The target is the nitrogen fixation protein NifQ from Pseudomonadota: MSDADLLLRREELQQRILAHARGQANDALLAKMLASRALGLGELPSDLGLGMAGFAAMLERHFPGLRWSLEDDARHADRYAELEELVALMLEHVATPDIEVVAMARIVAAACMGGNHLWEDLGLWKRADLTELMTRNFPALAEKNNRDMKWKKFLYKQLCLREGIYICRAPSCEVCADYAKCFEPKE

The starting nanobody, numbered sequentially like the target, is: QVQLVETGGGLVQAGGSLRLSCAASGNNASSYAIGWFRQAPGKQRELVAAIGPGGVELYADSVKGRFTISRDNTKGSVYLQMNSLKPEDTAVYYCAAFNPRYGFSNPDYWGRGTQVTVSS

Co-folded model of the target and the binder:
């Protein structure tokens, strides 16, 4: 299948998913990520990192009546502790987390396990989609990333700046040229 | 608390069909997502299909197009229609309930299971 065919099918699938939408703020972003994952694009696991029950709950909130196939996908299962640390970091910047923000944090954390830009690993269609996602769901973190740092680097740097055990255990900080910068304070 | 009772298992020839029923009862049972899992000898228990209170249907890729999950809210029952059965579908089939409000955990309730055996 050509790249142009994949992009067309991705757009068609997003529209089929959106036909079930309830008009929730994150509908379009979630539909993009679901469409991408269904076509093997991005680095999210089949359940977007939510677990089957969390995935089903997300679909019920956003796309009632949707029929969906779930692959047996253990992607990034060996990095669960790192995923939980990233989720905790993101939720610390939310005054009153609800089930939706928790789900979005888990999806973003799961995509951080991939090797590309965060918006690509999420299966989003452009960098502006990630900006929208982070600004809507994590406005305090988006304000902190005021120097347009790449989001994975920014998130792992924030994790490194936290006191405690296992700062910068993420491979990107330990193997990147900016390793020393992972331990610098960030305002 | 939710109680789940499976019926409809049995022996069937390859290519045949079988319909499993899961009777879900108890406080707020209709608000749960209901899933069918199966476990073959020596294998891990695996998801087959699930249906949410809002009508979302999830299917394992291995049964897509062959199995159909459905729900009758008036009877409190969930059904798994299994068509084009193969010997590899042989397993104990379990009904399970998920509370979608707290949906980061494994199923909250399980049935006792019903045996499905597909002969070649």
């Amino acid at each position: 299948m050509s790249d142009a065919d994949l992009l067309l099918r991705r757009e068609e699938l997003q529209q089929r998913i959106l036909a079930h939408a309830r008009g929730q703020a994150n509908d379009a972003l979630l539909a993009k990520m679901l469409a991408s994952r269904a076509l093997g694009l991005g680095e999210l696991p089949s359940d977007l990192g939510l677990g089957m029950a969390g995935f089903a709950a997300m679909l019920e909130r956003h796309f009632p009546g949707l029929r969906w196939s779930l692959e047996d996908d253990a992607r990034h299962a060996d990095r669960y502790a790192e995923l939980e640390e990233l989720v905790a970091l993101m939720l610390e910047h939310v005054a009153t987390p609800d089930i939706e923000v928790v789900a979005m944090a888990r999806i973003v954390a799961a995509a951080c396990m991939g090797g590309n830009h965060l918006w690509e690993d999420l299966g989003l269609w452009k960098r502006a989609d990630l900006t929208e996602l982070m600004t809507r769901n994590f406005p305090a973190l988006a304000e902190k990333n005021n120097r347009d740092m790449k989001w994975k680097k920014f998130l792992y740097k924030q994790l490194c700046l936290r006191e405690g055990i296992y700062i910068c255990r993420a491979p990107s900080c330990e193997v990147c040229a900016d390793y020393a910068k992972c331990f610098e304070p960030k305002e | 608390q939710v109680q789940l009772v499976e019926t409809g298992g049995g022996l069937v020839q390859a290519g045949g069909s079988l319909r499993l029923s899961c009777a879900a009862s108890g406080n707020n049972a209709s608000s749960y997502a209901i899933g069918w899992f199966r476990q073959a000898p020596g294998k891990q228990r695996e998801l087959v299909a699930a249906i949410g209170p809002g009508g979302v249907e999830l299917y394992a890729d291995s049964v897509k197009g062959r199995f159909t999950i459905s729900r009758d809210n008036t009877k409190g029952s969930v059904y798994l229609q299994m068509n084009s059965l193969k010997p590899e579908d042989t397993a104990v089939y379990y009904c399970a309930a998920f509370n979608p409000r707290y949906g980061f955990s494994n199923p909250d309730y399980w049935g006792r299971g019903t045996q499905v055996t597909v002969s070649s």

Every structure and outcome here is a computer prediction, not a laboratory measurement.

Our first mutant is Val56→Ala/Gly103→Pro. In the binder's CDR2, Val56 rests against target Leu59, Glu60 and Pro64, while Gly103 in CDR3 has no steady partner. The pair is predicted to boost binding greatly and becomes the baseline. The pose shifts, and Pro103 meets target Ala53, Gly54 and Ile99, with a backbone hydrogen bond to Gly54. Proline may stiffen the loop usefully, though we cannot separate its effect from alanine's.

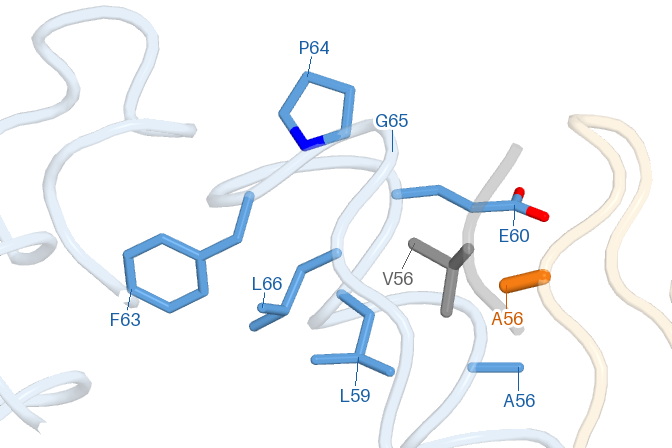
Val56→Ala beside target Leu59, Glu60 and Pro64, with the old side chain gray, the new one orange and target residues blue. These views use one predicted model apiece and draw its polar contacts as dashes; the text counts only contacts that most of the models share.

Now take Gly55→Ala/Phe104→Tyr. Gly55's backbone bonds to target Glu60, and Phe104 lies against target Leu50, Gly54, Ile99, Val102, Ala103 and Arg106. By the score, this mutant is far inferior. Tyr104 gains hydrogen bonds to the target backbone, but Ala55 loses the Glu60 bond and the pose moves. Burying a hydroxyl or losing glycine's flexibility could be costly.

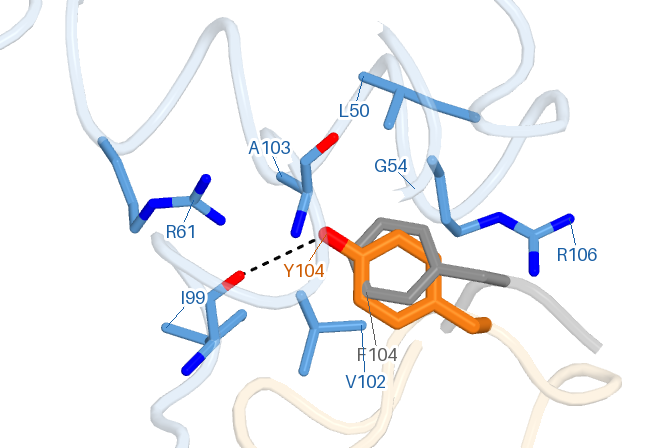
Phe104→Tyr among target Ile99, Val102, Ala103 and Arg106.

Arg101→Lys/Phe104→Leu changes that same phenylalanine, plus an arginine that grazes target Ile99. The result is computed to be unfavorable. Lys101 stays peripheral, and Leu104 only brushes target Val102, suggesting that leucine cannot cover the patch as the ring does.

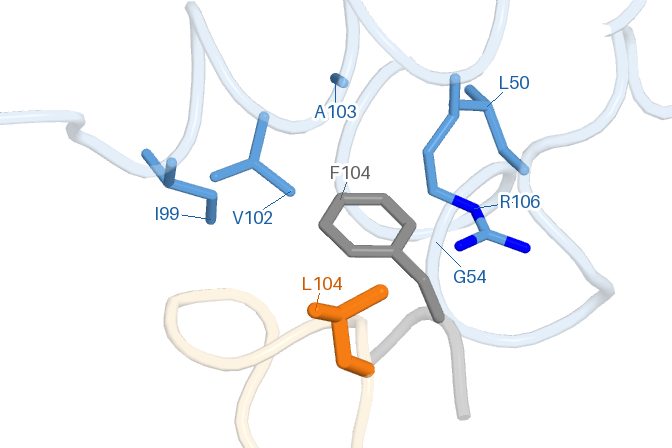
Phe104→Leu near target Leu50, Val102 and Arg106.

Consider Ala50→Arg/Tyr102→Lys/Pro103→Ser. Ala50 touches target Met52, Tyr102 meets target Val102 and Arg106, and Pro103 sits against target Ala53, Gly54 and Ile99. Predicted binding diminishes sharply. No reliable pose emerges, so we can only suspect crowding by arginine, repulsion between lysine and target Arg106, or a looser loop.

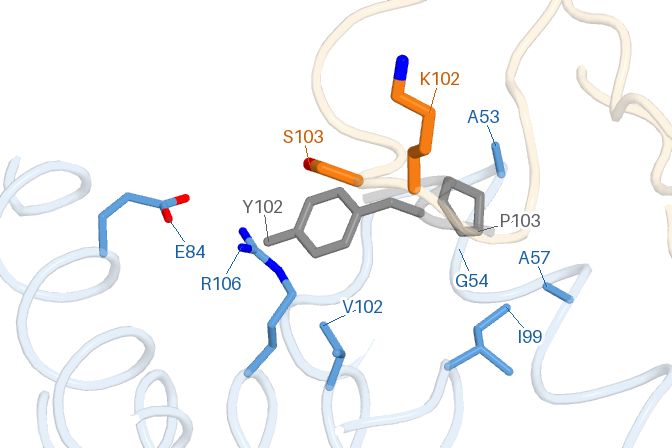
Pro103→Ser/Tyr102→Lys overlaid on the baseline pose, near target Gly54, Val102 and Arg106.

In Pro100→Leu/Ser105→Glu, the old proline skims target Ile99 and the serine has no lasting contact. This mutant is superior by the score, so we carry both replacements forward. Leu100 reaches target Ala57, while Glu105 remains unengaged. The added nonpolar contact is a plausible cause, although CDR2 contacts also rearrange.

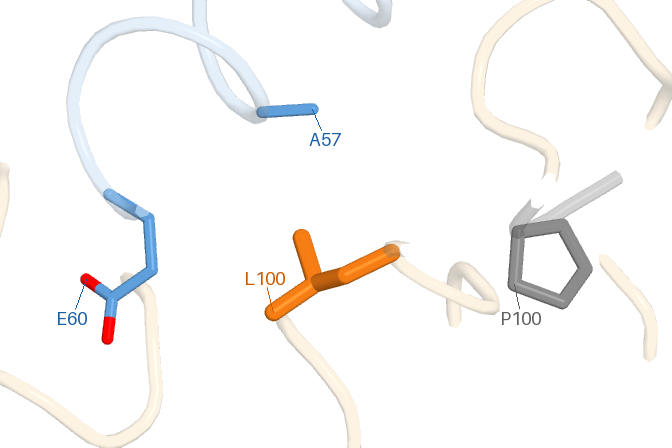
Pro100→Leu beside target Ala57 and Glu60.

Next comes Pro53→Thr/Tyr59→Phe/Leu100→Pro. Pro53 touches target Glu60, Tyr59 pairs its backbone with target Trp68 and Leu70, and Leu100 covers target Ala57. The combination is computed to be strongly unfavorable. Thr53 hydrogen-bonds to Glu60 and Phe59 keeps the pairing, but Pro100 scarcely reaches Ala57. Giving up that contact may account for part of the drop.

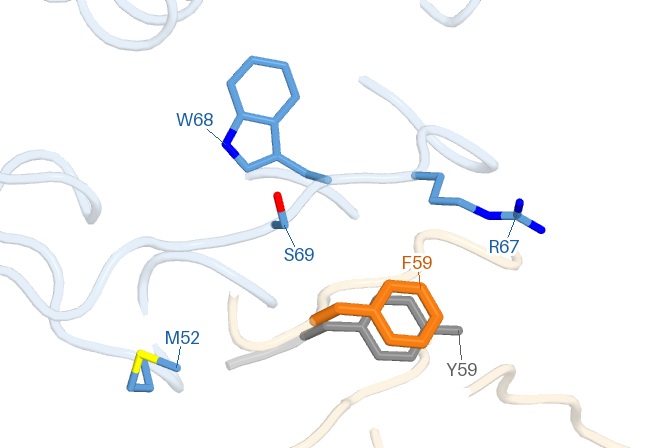
Tyr59→Phe alongside target Arg67, Trp68 and Ser69.

What about Pro53→Trp/Ala56→His/Phe104→Ile? Binder Pro53 and Ala56 both touch target Glu60, and Phe104 covers the patch around target Val102. The score is essentially unchanged, and the baseline stays. Ile104 leaves that patch, while Trp53's backbone and His56's side chain hydrogen-bond to Glu60. Gains in CDR2 may offset the loss of the ring.

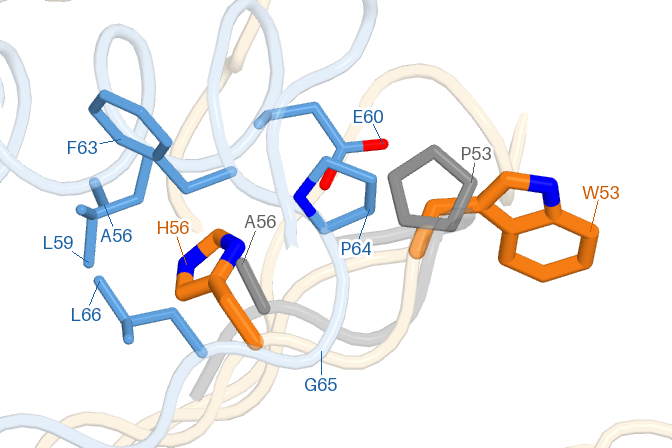
Ala56→His/Pro53→Trp near target Ala56, Leu59 and Glu60.

With Ala56→Thr/Leu58→Ile, we alter an alanine touching target Leu59 and Glu60, and a leucine nestled among target Met52, Phe55, Ala56, Leu59, Trp68 and Leu70. This is predicted to diminish binding. Thr56 adds hydrogen bonds, but Ile58 loses Met52 and Trp68. Perhaps the polar gains fail to repay the lost hydrophobic packing in this setting.

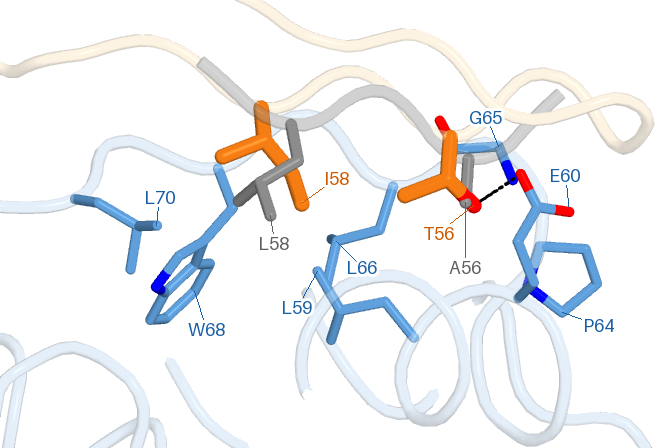
Leu58→Ile/Ala56→Thr with target Glu60, Gly65, Trp68 and Leu70.

Turn to Ala50→Gly/Pro53→Val/Leu100→Lys. Ala50 now grazes target Ala56, while Pro53 and Leu100 lean on target Glu60 and Ala57, respectively. The mutant scores as far inferior. It cannot be placed with confidence, so contacts offer no explanation, though lysine may be a poor substitute for a nonpolar contact.

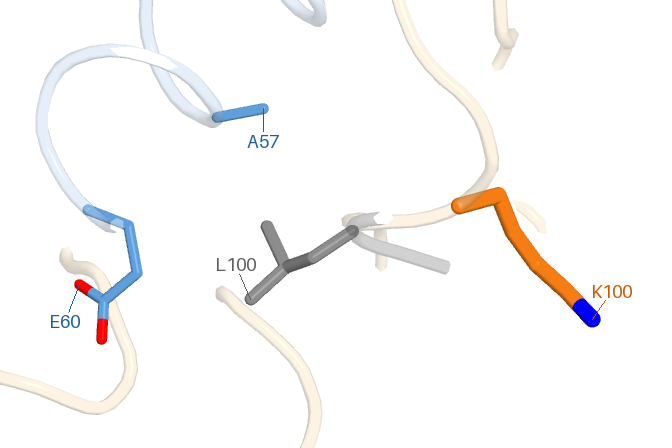
Leu100→Lys near target Ala57 and Glu60.

Phe98→Val/Leu100→Gln/Phe104→Leu changes CDR3 residues that touch target Ala53, Ala57 and the Val102 patch, respectively. The computed effect is highly unfavorable. Gln100 still reaches Ala57 and adds target Glu60, but Val98 and Leu104 make only glancing contact. Removing both rings probably strips away too much packing without compensation.

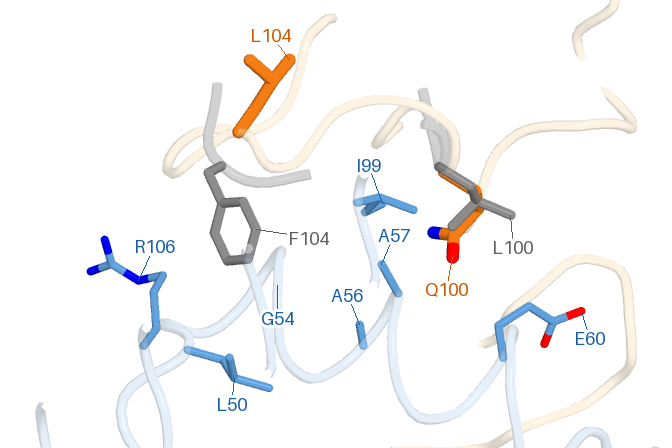
Phe104→Leu/Leu100→Gln with target Gly54, Ala57 and Glu60.

Back in CDR2, we have Gly55→Lys/Ala56→His/Leu58→Gly. Gly55 skirts target Glu60, Gly65 and Leu66, binder Ala56 touches target Leu59 and Glu60, and Leu58 fills the hydrophobic site by target Phe55. Binding is predicted to diminish greatly, and no dependable pose results. Since histidine appears earlier in a neutral mutant, suspicion falls more on emptying that site or replacing Gly55.

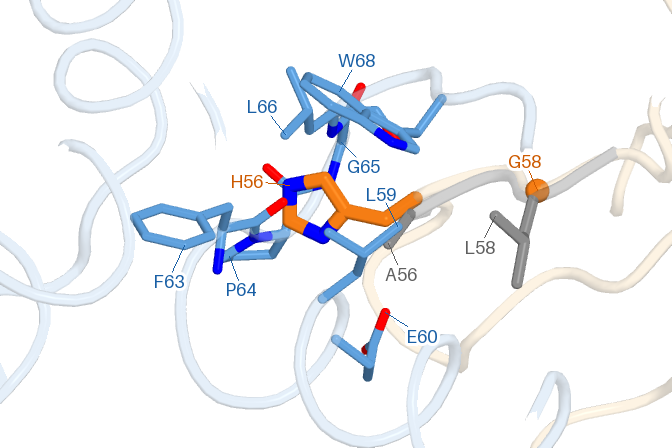
Ala56→His/Leu58→Gly laid onto the baseline pose, beside target Leu59, Glu60 and Trp68.

Ala56→Met/Glu57→Val replaces the same alanine and its neighbor, which pairs with the backbone of target Leu66 and Trp68 and lies against Arg67. The score rates it inferior. Met56 adds contact with target Ala56, and Val57 preserves the pairing, so local contacts explain little. Losing a negative charge beside Arg67 may matter.

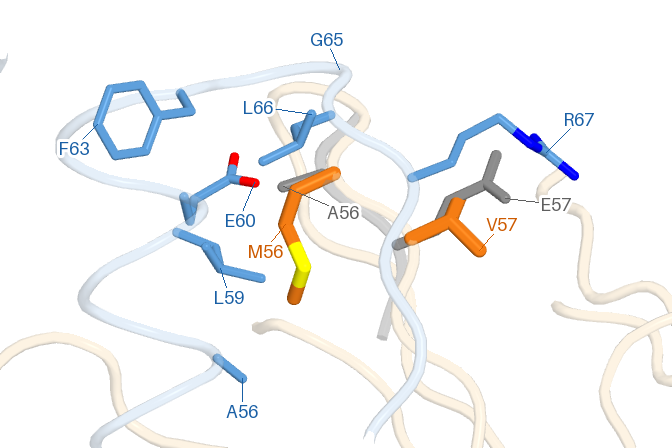
Ala56→Met/Glu57→Val near target Leu59, Leu66 and Arg67.

Now look at Ala33→Gly/Gly52→Leu/Leu58→Ile. Ala33 in CDR1 has no steady contact, Gly52 hardly reaches target Glu60, and Leu58 occupies the hydrophobic site. The trio is computed to be favorable and becomes the baseline. Leu52 settles against target Ala56, Leu59 and Glu60, while Ile58 keeps leucine's partners except Trp68. Because Ile58 also appears in an inferior mutant, filling space at binder position 52 is the likeliest benefit, though it is never tested alone.

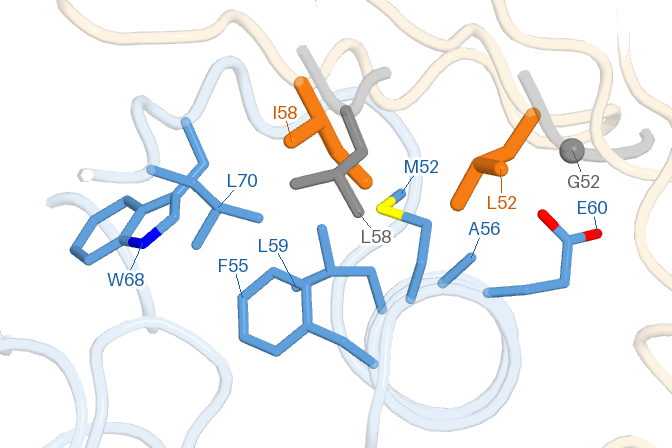
Leu58→Ile/Gly52→Leu among target Phe55, Ala56, Leu59 and Glu60.

In Ala56→Pro/Tyr59→Phe/Leu100→Met, the outgoing alanine touches target Leu59 and Leu66, the tyrosine pairs with the target strand, and the leucine spans target Ala56, Ala57 and Glu60. This mutant is far inferior by the score and has no convincing pose. Proline might distort the backbone leading into the paired strand, but the other replacements could contribute.

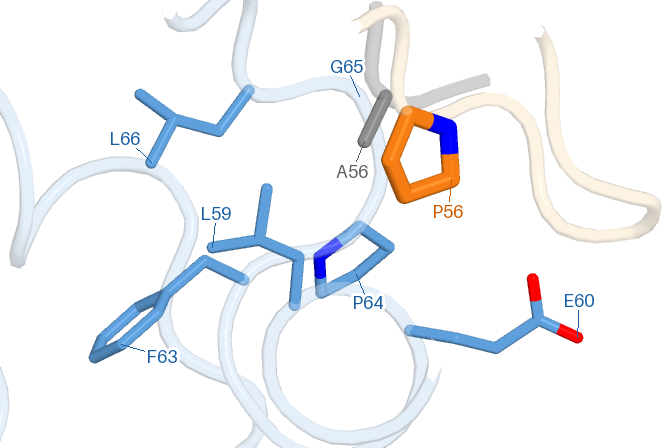
Ala56→Pro beside target Leu59, Glu60 and Leu66.

Then there is Glu57→Asp/Ile58→Glu. Glu57 forms a salt bridge with target Arg67, and Ile58 contacts target Met52, Phe55, Ala56, Leu59 and Leu70. Together the replacements are predicted to diminish binding severely. Without a trustworthy pose we can only infer why: burying a carboxylate is expensive, and the shorter aspartate may reach Arg67 poorly.

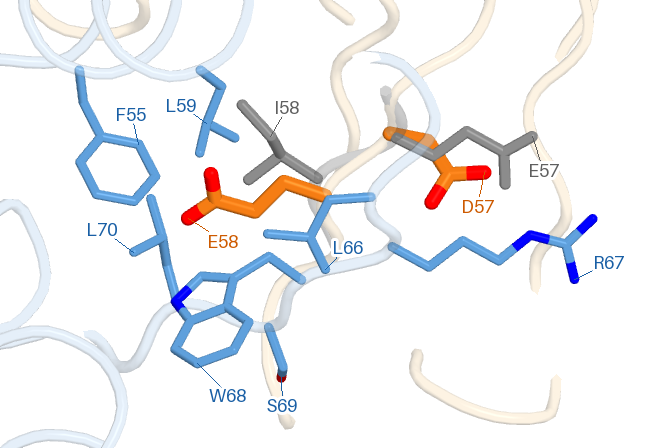
Ile58→Glu/Glu57→Asp superimposed on the baseline pose, near target Phe55, Arg67 and Leu70.

Tyr59→His/Leu100→Gln replaces the tyrosine paired with target Trp68 and Leu70, and the leucine over target Ala57. Computation finds it strongly unfavorable. The pose is uncertain, leaving the cause open, though both replacements reduce nonpolar surface.

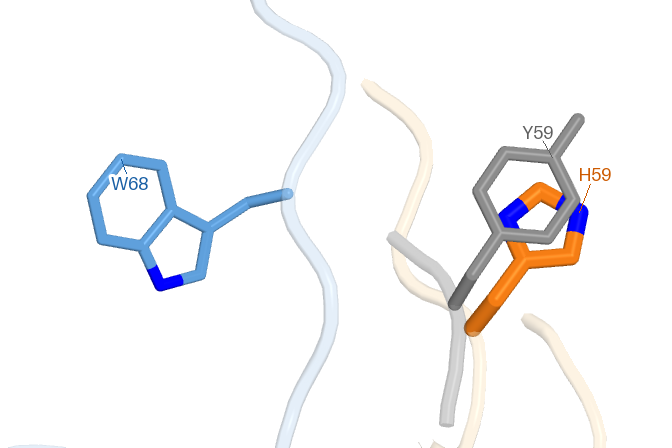
Tyr59→His next to target Trp68.

The best design overall therefore carries Ala33→Gly/Gly52→Leu/Val56→Ala/Leu58→Ile/Pro100→Leu/Gly103→Pro/Ser105→Glu. It is far superior to the start by the score, with a confidently predicted interface.

Its sequence is: QVQLVETGGGLVQAGGSLRLSCAASGNNASSYGIGWFRQAPGKQRELVAAILPGGAEIYADSVKGRFTISRDNTKGSVYLQMNSLKPEDTAVYYCAAFNLRYPFENPDYWGRGTQVTVSS

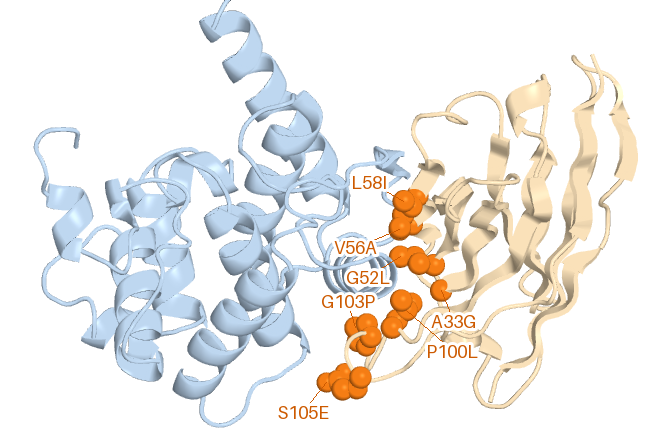
The final complex, with the target pale blue, the binder pale orange and side chains that differ from the start as orange spheres.

So what does NifQ want from a binder? The predictions favor a CDR2 whose residues 57 and 59 pair with the backbone of target Leu66, Trp68 and Leu70, with glutamate at 57 facing target Arg67 and tyrosine retained at 59. They favor leucine or isoleucine at binder position 58, leucine at 52 against the target helix, and a small alanine at 56. In CDR3, they favor nonpolar coverage from Phe98, Leu100, Pro103 and Phe104, although changes elsewhere can apparently make up for that last ring.

They argue against a charge or a cavity at binder position 58, proline at 56, replacing Gly55, and trading hydrophobic packing for extra hydrogen bonds. Because the replacements always come in groups, each of these preferences remains an inference.